Engineer: The target is the archaeal ribonuclease VapC: MARVVVDANVLIAARLSRDQNHDRAVAISRAVDHGTLPTAYVLSDVLEEVINYLQRKGSHDVAVRTLDAIIESSGFEIVHTPKRDIDAGRSLFRKYESLSLTDAVIAASMGRRELEFLYSFDDGFDAVDGITRITTATNPFE

The starting minibinder is: DELEARIEELRAQLRALKKRFWDIAEAAGAEGYEEGHARLANSDDPEKRRIPEDFRAEFYAVLGELEELEARQ

Computed backbone of the complex, before any changes:
């Protein structure tokens, strides 16, 4: 079945009304919830980043509601980031100055899972062969 | 084998529960998950007002069982 990956900054922006990417992030999140996009993977370390950030910049209530929504939504699936993705991510981190370690691990996980499409507002991913970054609610399989 | 089959059955139940809840929320006019939850919880129909709580109760009961079985692998 077709799958996509969602970066932390999309999930965060959807919850922060003053974020410059808020409207696009909300549109992506709604399309995922509606099932008009493929099931969206949320890597476990990405989930931790999102929830920790929202707790710091928003509130505990916002963090809990976001966590519950990601767990409970039919359009999202949380997937584990195993050590082998961290190991491969270290190599990508060394290769690509534009990626944080977390982003390099996302890229490594996508490569292992043979996933091409990532919803993200971070243009650092544009340097990575095999990743197509999407910033709108466009379904890449249509 | 038998453990794996049960795990897959529970995963299918979770997916079915999520989809059923979303179909109801979407029919109520929701454009997103949290909005759907709120629309149902604030519905004029008392049967609809129970749906979000009933969904969560059933969902987390199944998830709890799944997590217990996965820990045995």
């Amino acid at each position: 079945m077709a799958r996509v990956v969602v970066d932390a900054n999309v999930l965060i922006a959807a919850r922060l009304s003053r974020d410059q990417n808020h409207d696009r992030a909300v549109a992506i999140s709604r399309a995922v919830d509606h099932g008009t996009l493929p099931t969206a993977y949320v890597l476990s370390d990405v989930l931790e980043e999102v929830i920790n950030y929202l707790q710091r910049k928003g509130s505990h209530d916002v963090a809990v509601r976001t966590l519950d929504a990601i767990i409970e939504s039919s359009g999202f699936e949380i997937v584990h980031t195993p050590k082998r993705d961290i190991d491969a991510g270290r190599s990508l981190f060394r290769k690509y100055e534009s990626l944080s370690l977390t982003d390099a691990v996302i890229a490594a996980s996508m490569g292992r899972r043979e996933l091409e499409f990532l919803y993200s507002f971070d243009d650092g991913f544009d340097a990575v062969d095999g990743i197509t970054r999407i910033t709108t609610a466009t379904n890449p399989f249509e | 084998d038998e453990l794996e089959a049960r795990i897959e059955e529970l995963r299918a139940q979770l997916r079915a529960l999520k989809k059923r809840f979303w179909d109801i929320a979407e029919a109520a006019g929701a454009e997103g998950y949290e909005e759907g939850h709120a629309r149902l919880a604030n519905s004029d129909d008392p049967e609809k007002r129970r749906i979000p709580e009933d969904f969560r109760a059933e969902f987390y009961a199944v998830l709890g069982e799944l997590e217990e079985l996965e820990a045995r692998q």

How does it sit?

Analyst: Every structure here, and every gain, loss or tie, is computed rather than measured. The binder's three helices engage the target around Ile71 to Ser74. Binder Tyr33, Phe55, Arg56, Phe59 and Tyr60 surround target Glu72, while binder Lys18 hydrogen-bonds to the backbone of target Ile71. Binder Trp22, Glu26 and Glu31 meet the target stretch from Arg30 to His34, and binder Glu34 pairs with target Arg15.

Engineer: What happens to the binder with glutamine in place of Arg11 and methionine in place of Leu17?

Analyst: Predicted binding is improved, and this variant becomes the current lead. Neither helix 1 position steadily touches the target, before or after, so the effect may be indirect. Binder Lys18 gains a hydrogen bond to target Ser73's backbone, while binder Glu26 stops packing against target His34.

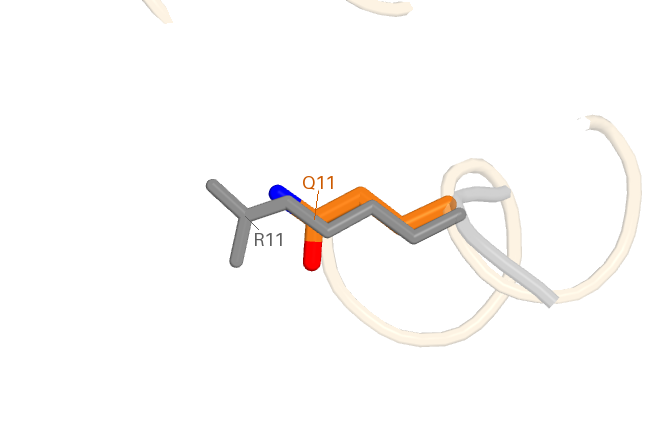
Glutamine in place of Arg11, with the old side chain gray, the new one orange, and no target residue (blue in these close-ups) near enough to draw. These views use one predicted model apiece and draw its polar contacts as dashes; the text counts only contacts that most of the models share.

Engineer: And arginine in place of Lys18, with leucine in place of Glu34?

Analyst: The predicted effect is strongly negative, and no reliable pose emerges. Lys18 was bonding to the backbone of target Ile71 and Ser73, where bulkier arginine may not fit. Leucine cannot reproduce Glu34's salt bridges to target Arg15 and Arg65. Either mutation could be responsible.

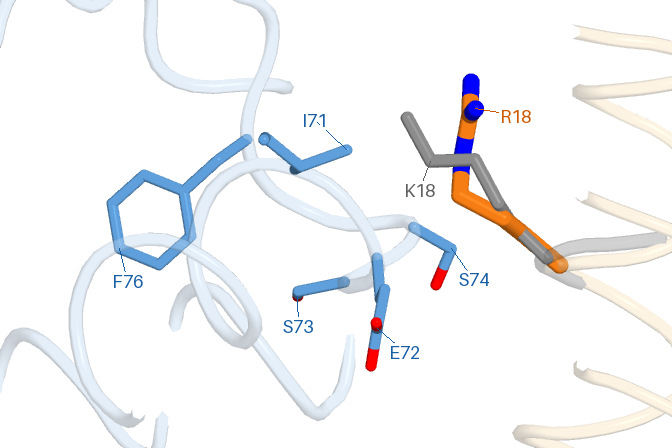
Arginine in place of Lys18, overlaid on the earlier pose, by target Ile71 to Ser74 and Phe76.

Engineer: Asparagine in place of Lys18, leucine in place of Ala30 and leucine in place of Phe59?

Analyst: Predicted binding is far weaker, with the binder's placement uncertain. Asparagine probably falls short of the backbone that lysine reaches. Phe59 was resting on target Ile71, and loop residue Ala30 only grazed target His34.

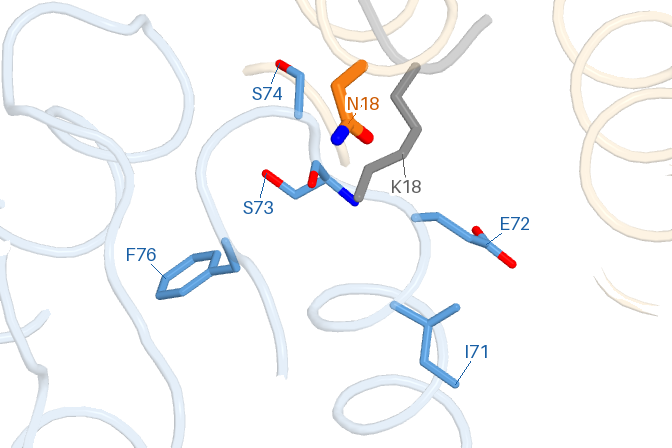
Asparagine in place of Lys18, overlaid on the earlier pose, by target Ile71 to Ser74 and Phe76.

Engineer: What about glutamate in place of Ala30, methionine in place of Glu31 and lysine in place of Arg56?

Analyst: These are expected to hurt badly, leaving no trustworthy pose. Methionine cannot form Glu31's salt bridge with target Arg30. Lysine keeps Arg56's charge but lacks the flat guanidinium group that may suit target Glu72.

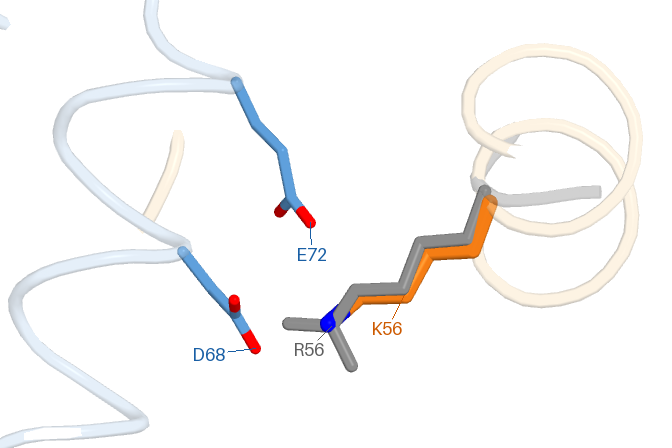
Lysine in place of Arg56, near target Asp68 and Glu72.

Engineer: Alanine in place of Glu2, glutamine in place of Ala25 and proline in place of Ala61?

Analyst: The set is predicted to boost binding and joins the current lead. None of these positions has a steady target contact, and proline usually disturbs a helix, so the cause is unclear. Binder Arg56 adds a salt bridge to target Asp68, while binder Lys18 and Trp22 lose backbone bonds to target Ile71 and Asp33, respectively.

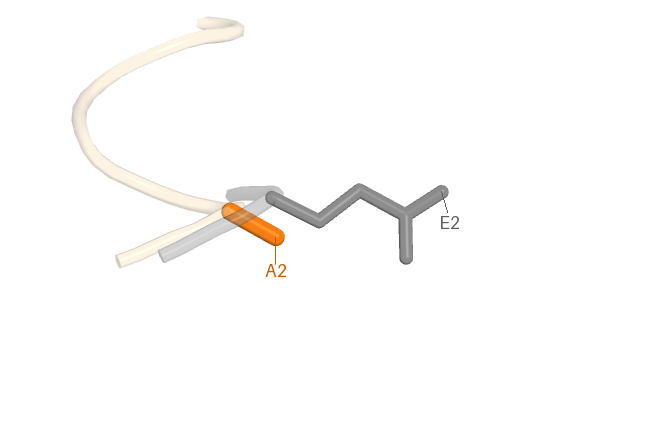
Alanine in place of Glu2, with the old binder overlaid on the new pose and no target residue nearby.

Engineer: Glutamine in place of Arg15, asparagine in place of Glu34 and valine in place of Leu63?

Analyst: Predicted binding is greatly reduced, and the pose shifts. Binder Arg15's salt bridge to target Glu77 gives way to a hydrogen bond with target Ser74's backbone. Asn34 still lies against target Ala69 but loses the bridge to target Arg15, and Val63 no longer brushes target Ile71. The lost charge pairs plausibly matter.

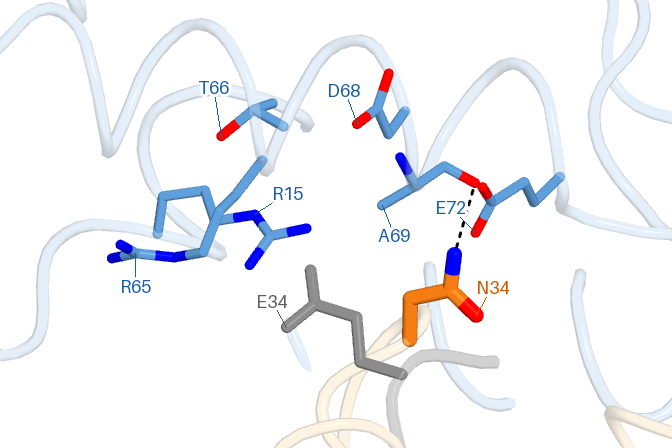
Asparagine in place of Glu34, with target residues including Arg15, Arg65 and Ala69.

Engineer: Lysine in place of Arg15, phenylalanine in place of Lys18 and phenylalanine in place of Tyr60?

Analyst: This is predicted to diminish binding sharply, and no dependable pose results. Phenylalanine can supply neither Lys18's hydrogen bonds, now to the backbone of target Ser73 and Phe76, nor Tyr60's to target Glu72. Those losses could outweigh keeping the charge at binder position 15.

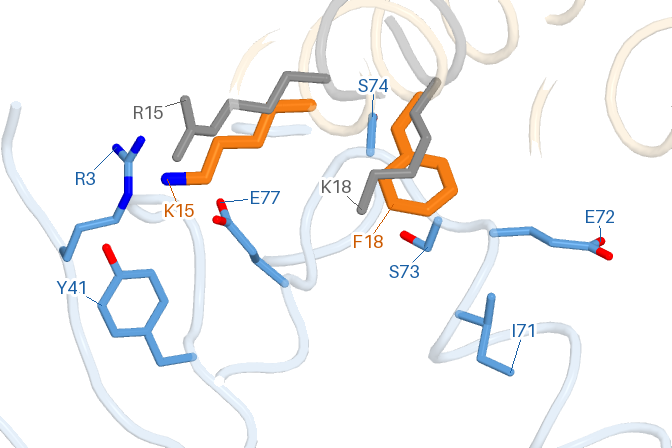
Phenylalanine in place of Lys18 and lysine in place of Arg15, overlaid on the earlier pose, near target Arg3, Ile71 to Ser74 and Glu77.

Engineer: How about threonine in place of Glu34, isoleucine in place of Tyr60 and histidine in place of Glu70?

Analyst: Predicted binding is weaker. Thr34 merely skims target Arg15 and Ala69, and Ile60 loses tyrosine's hold on target Ile71 and Glu72. New contacts, from His70 to target His80 and binder Gln11 to target Glu77 and Ile78, apparently cannot compensate.

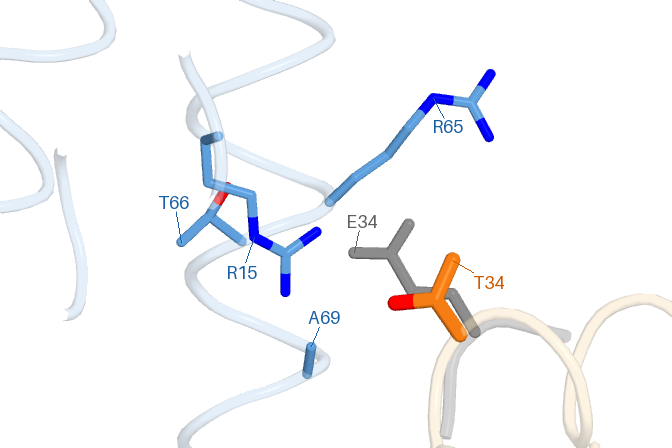
Threonine in place of Glu34, near target Arg15, Arg65, Thr66 and Ala69.

Engineer: Leucine in place of Arg15, methionine in place of Glu31 and phenylalanine in place of Tyr60?

Analyst: The predicted effect is very negative. Leu15 and Met31 give up the salt bridges to target Glu77 and Arg30. Phe60 still packs against target Ile71 and Glu72 but has no hydroxyl to bond with the latter. Packing seems a poor substitute for these polar links.

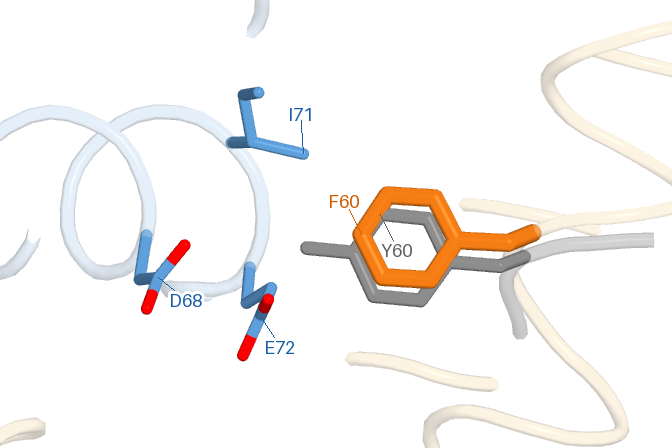
Phenylalanine in place of Tyr60, beside target Asp68, Ile71 and Glu72.

Engineer: Glutamate in place of Tyr33, leucine in place of Phe55 and isoleucine in place of Leu63?

Analyst: Predicted binding is much weaker, in a different pose. Tyr33 lay across target Ala69, Glu72 and Ser73 and hydrogen-bonded to Asp33 and Glu72, acidic neighbors that may repel glutamate. Neither Glu33 nor Leu55 keeps a steady contact, though Ile63 settles against target Ile71.

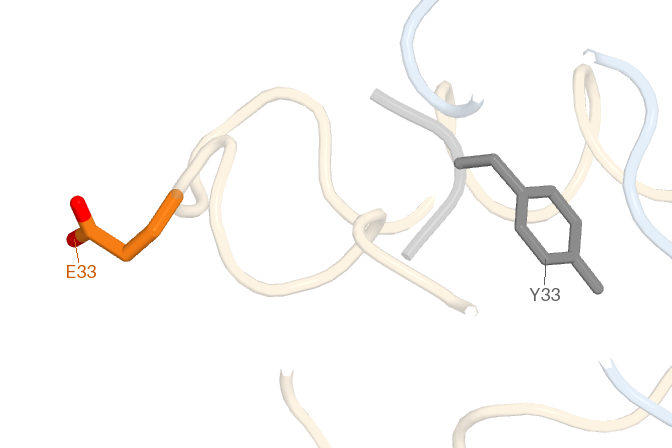
Glutamate in place of Tyr33, with the old binder overlaid on the new pose and no target residue nearby.

Engineer: Aspartate in place of Lys18 and aspartate in place of Glu31?

Analyst: The pair is expected to hurt severely, and the pose cannot be pinned down. Asp18 would bring negative charge toward backbone oxygens that accept lysine's hydrogen bonds, and Asp31 may be too short to pair with target Arg30.

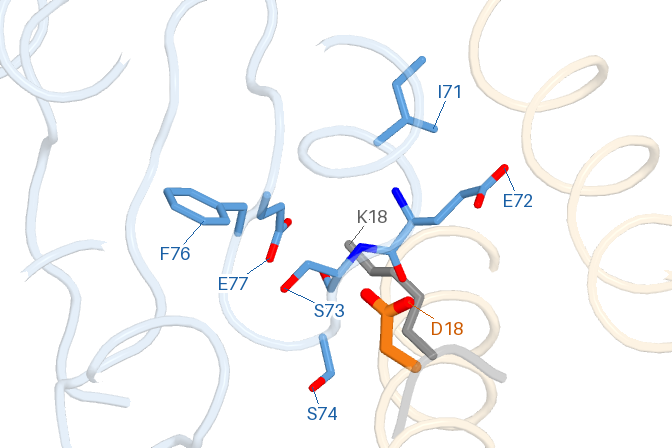
Aspartate in place of Lys18, overlaid on the earlier pose, by target Ile71 to Ser74, Phe76 and Glu77.

Engineer: Alanine in place of Asp23 and alanine in place of Glu47?

Analyst: Predicted binding is essentially unchanged, so the current lead stays. Neither position engages the target, with or without its charge.

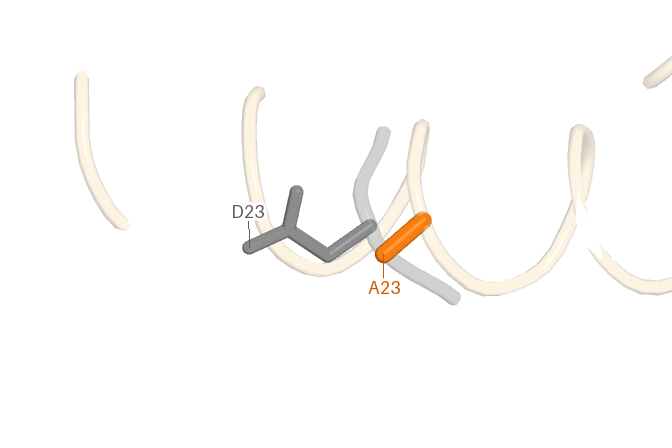
Alanine in place of Asp23, with no target residue nearby.

Engineer: Glutamate in place of Arg15, alanine in place of Glu31 and leucine in place of Glu70?

Analyst: Predicted binding is reduced. The salt bridges to target Glu77 and Arg30 disappear, a likely cost, though Ala31 keeps its backbone bond to target His34. Leu70 makes no lasting contact, and binder Lys18 trades its bonds with target Ser73 and Phe76 for one with Ile71.

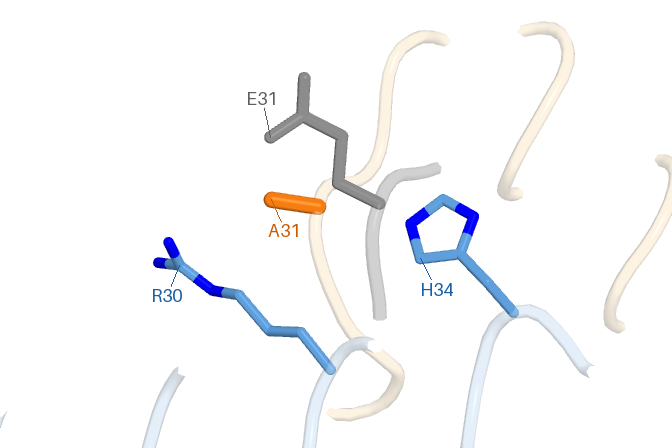
Alanine in place of Glu31, beside target Arg30 and His34.

Engineer: What of leucine in place of Ala30 and methionine in place of Phe55?

Analyst: They are predicted to diminish binding. Leu30 loses alanine's light touch on target His34, and Met55 hardly reaches target Glu72, suggesting that the ring covers it better. Other contacts are both gained and lost.

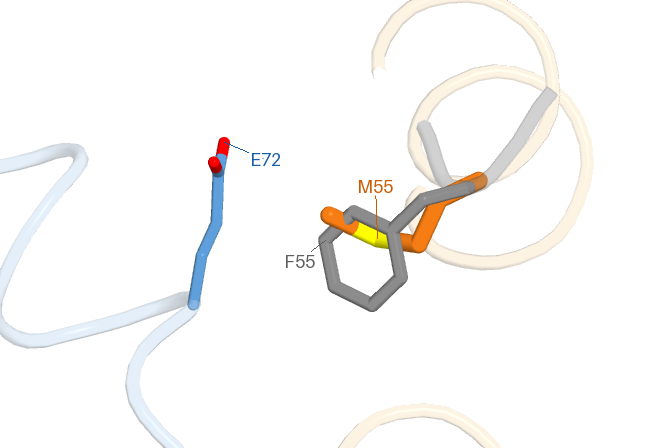
Methionine in place of Phe55, beside target Glu72.

Engineer: Lysine in place of Tyr33 and tyrosine in place of Arg56?

Analyst: The predicted effect is heavily negative. Lys33 preserves tyrosine's packing but not its hydrogen bonds. Tyr56 hydrogen-bonds to target Asp68 and Glu72 where arginine made salt bridges, so this acidic patch may need the charge. Binder Lys18 also stops packing against target Glu72 to Ser74.

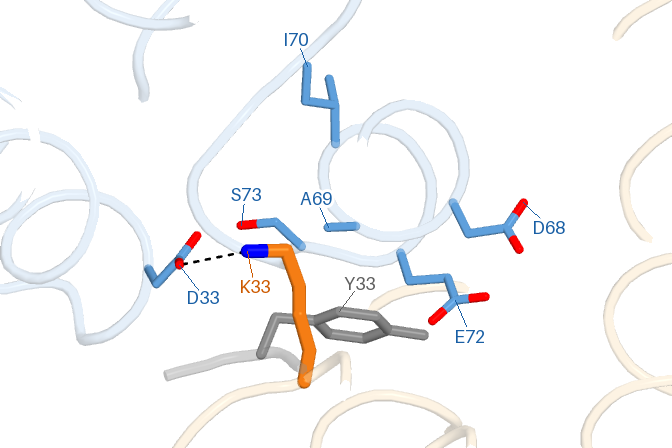
Lysine in place of Tyr33, with target residues including Asp33, Ala69, Glu72 and Ser73.

Engineer: Leucine in place of Trp22, serine in place of Gly32 and asparagine in place of Arg56?

Analyst: Predicted binding is far weaker. Leu22 keeps target His34 but exchanges Asp33 for Ser74, and Ser32 gains a backbone bond to that histidine. Short, neutral Asn56 loses the bridges to target Asp68 and Glu72, perhaps the main cost.

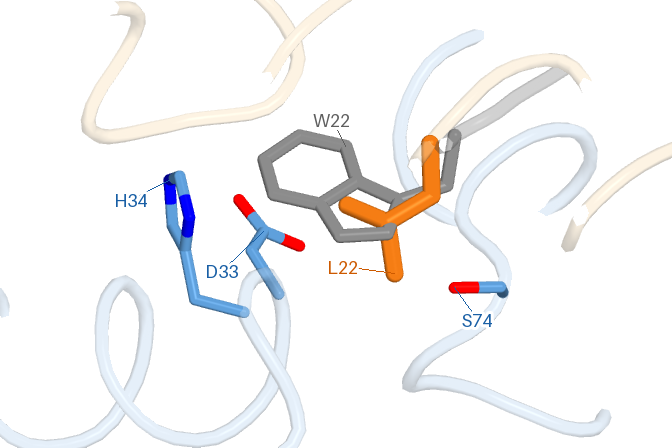
Leucine in place of Trp22, near target Asp33, His34 and Ser74.

Engineer: Alanine in place of Glu34 and aspartate in place of Glu70?

Analyst: Expect these to hurt a great deal. Ala34 loses the bridge to target Arg15 and the packing on Ala69, and binder Lys18's backbone bonds vanish too. Position 70 has no steady contact either way, which makes Ala34 the likelier cause.

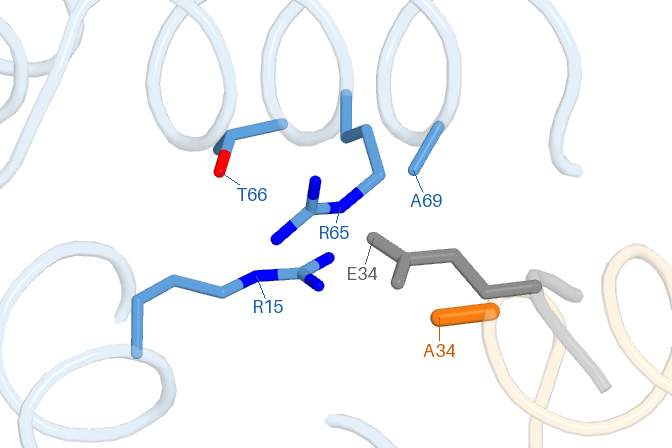
Alanine in place of Glu34, near target Arg15, Arg65, Thr66 and Ala69.

Engineer: Glutamine in place of Ala12, leucine in place of Phe21 and lysine in place of Arg50?

Analyst: They are expected to help, and become part of the current lead. None steadily contacts the target, so direct contacts don't explain the gain. Binder Glu70 now packs against target His80 and makes a backbone hydrogen bond with it, while binder Trp22 loses target Asp33 and binder Glu31 its bond to target His34.

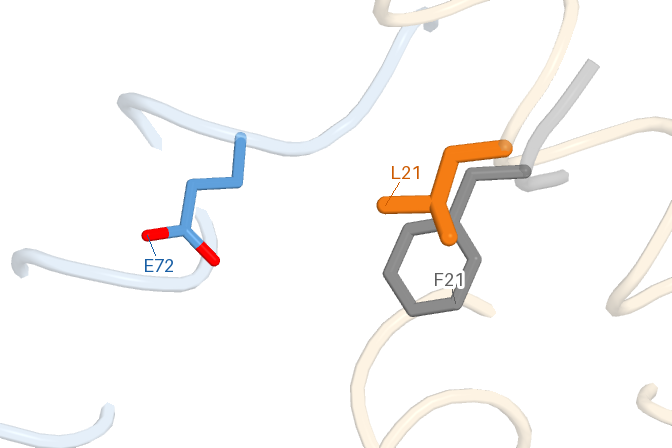
Leucine in place of Phe21, with target Glu72.

Engineer: Which design is best overall?

Analyst: That variant, with a confidently modelled interface and far stronger predicted binding than the start: DALEARIEELQQQLRAMKKRLWDIQEAAGAEGYEEGHARLANSDDPEKRKIPEDFRAEFYPVLGELEELEARQ

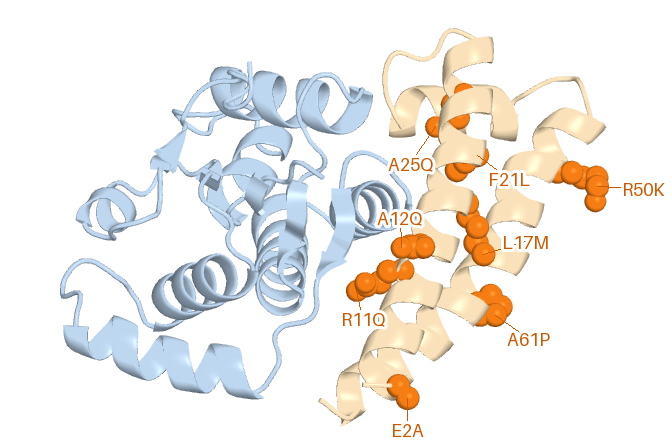
The final complex, with the target pale blue, the binder pale orange and side chains that differ from the start as orange spheres.

Engineer: So what does this target want from a binder?

Analyst: The predictions favor enclosing target Glu72 with hydrogen-bonding tyrosines at binder positions 33 and 60, phenylalanine at 55, and arginine at 56, which also pairs with target Asp68. Binder Phe59 covers target Ile71, Trp22 rests on target His34, and Glu70 meets target His80. They also favor lysine at binder position 18 for the backbone of target Ser73 and Phe76, arginine at 15 for target Glu77, and glutamate at 34 for target Arg15 and Arg65.

Mutations came in groups, so individual roles remain inferences. Still, every predicted gain comes from changes outside the direct contacts. The predictions argue against removing or reversing the paired charges, replacing the contacting aromatic rings, or assuming that lysine and arginine are interchangeable at the interface.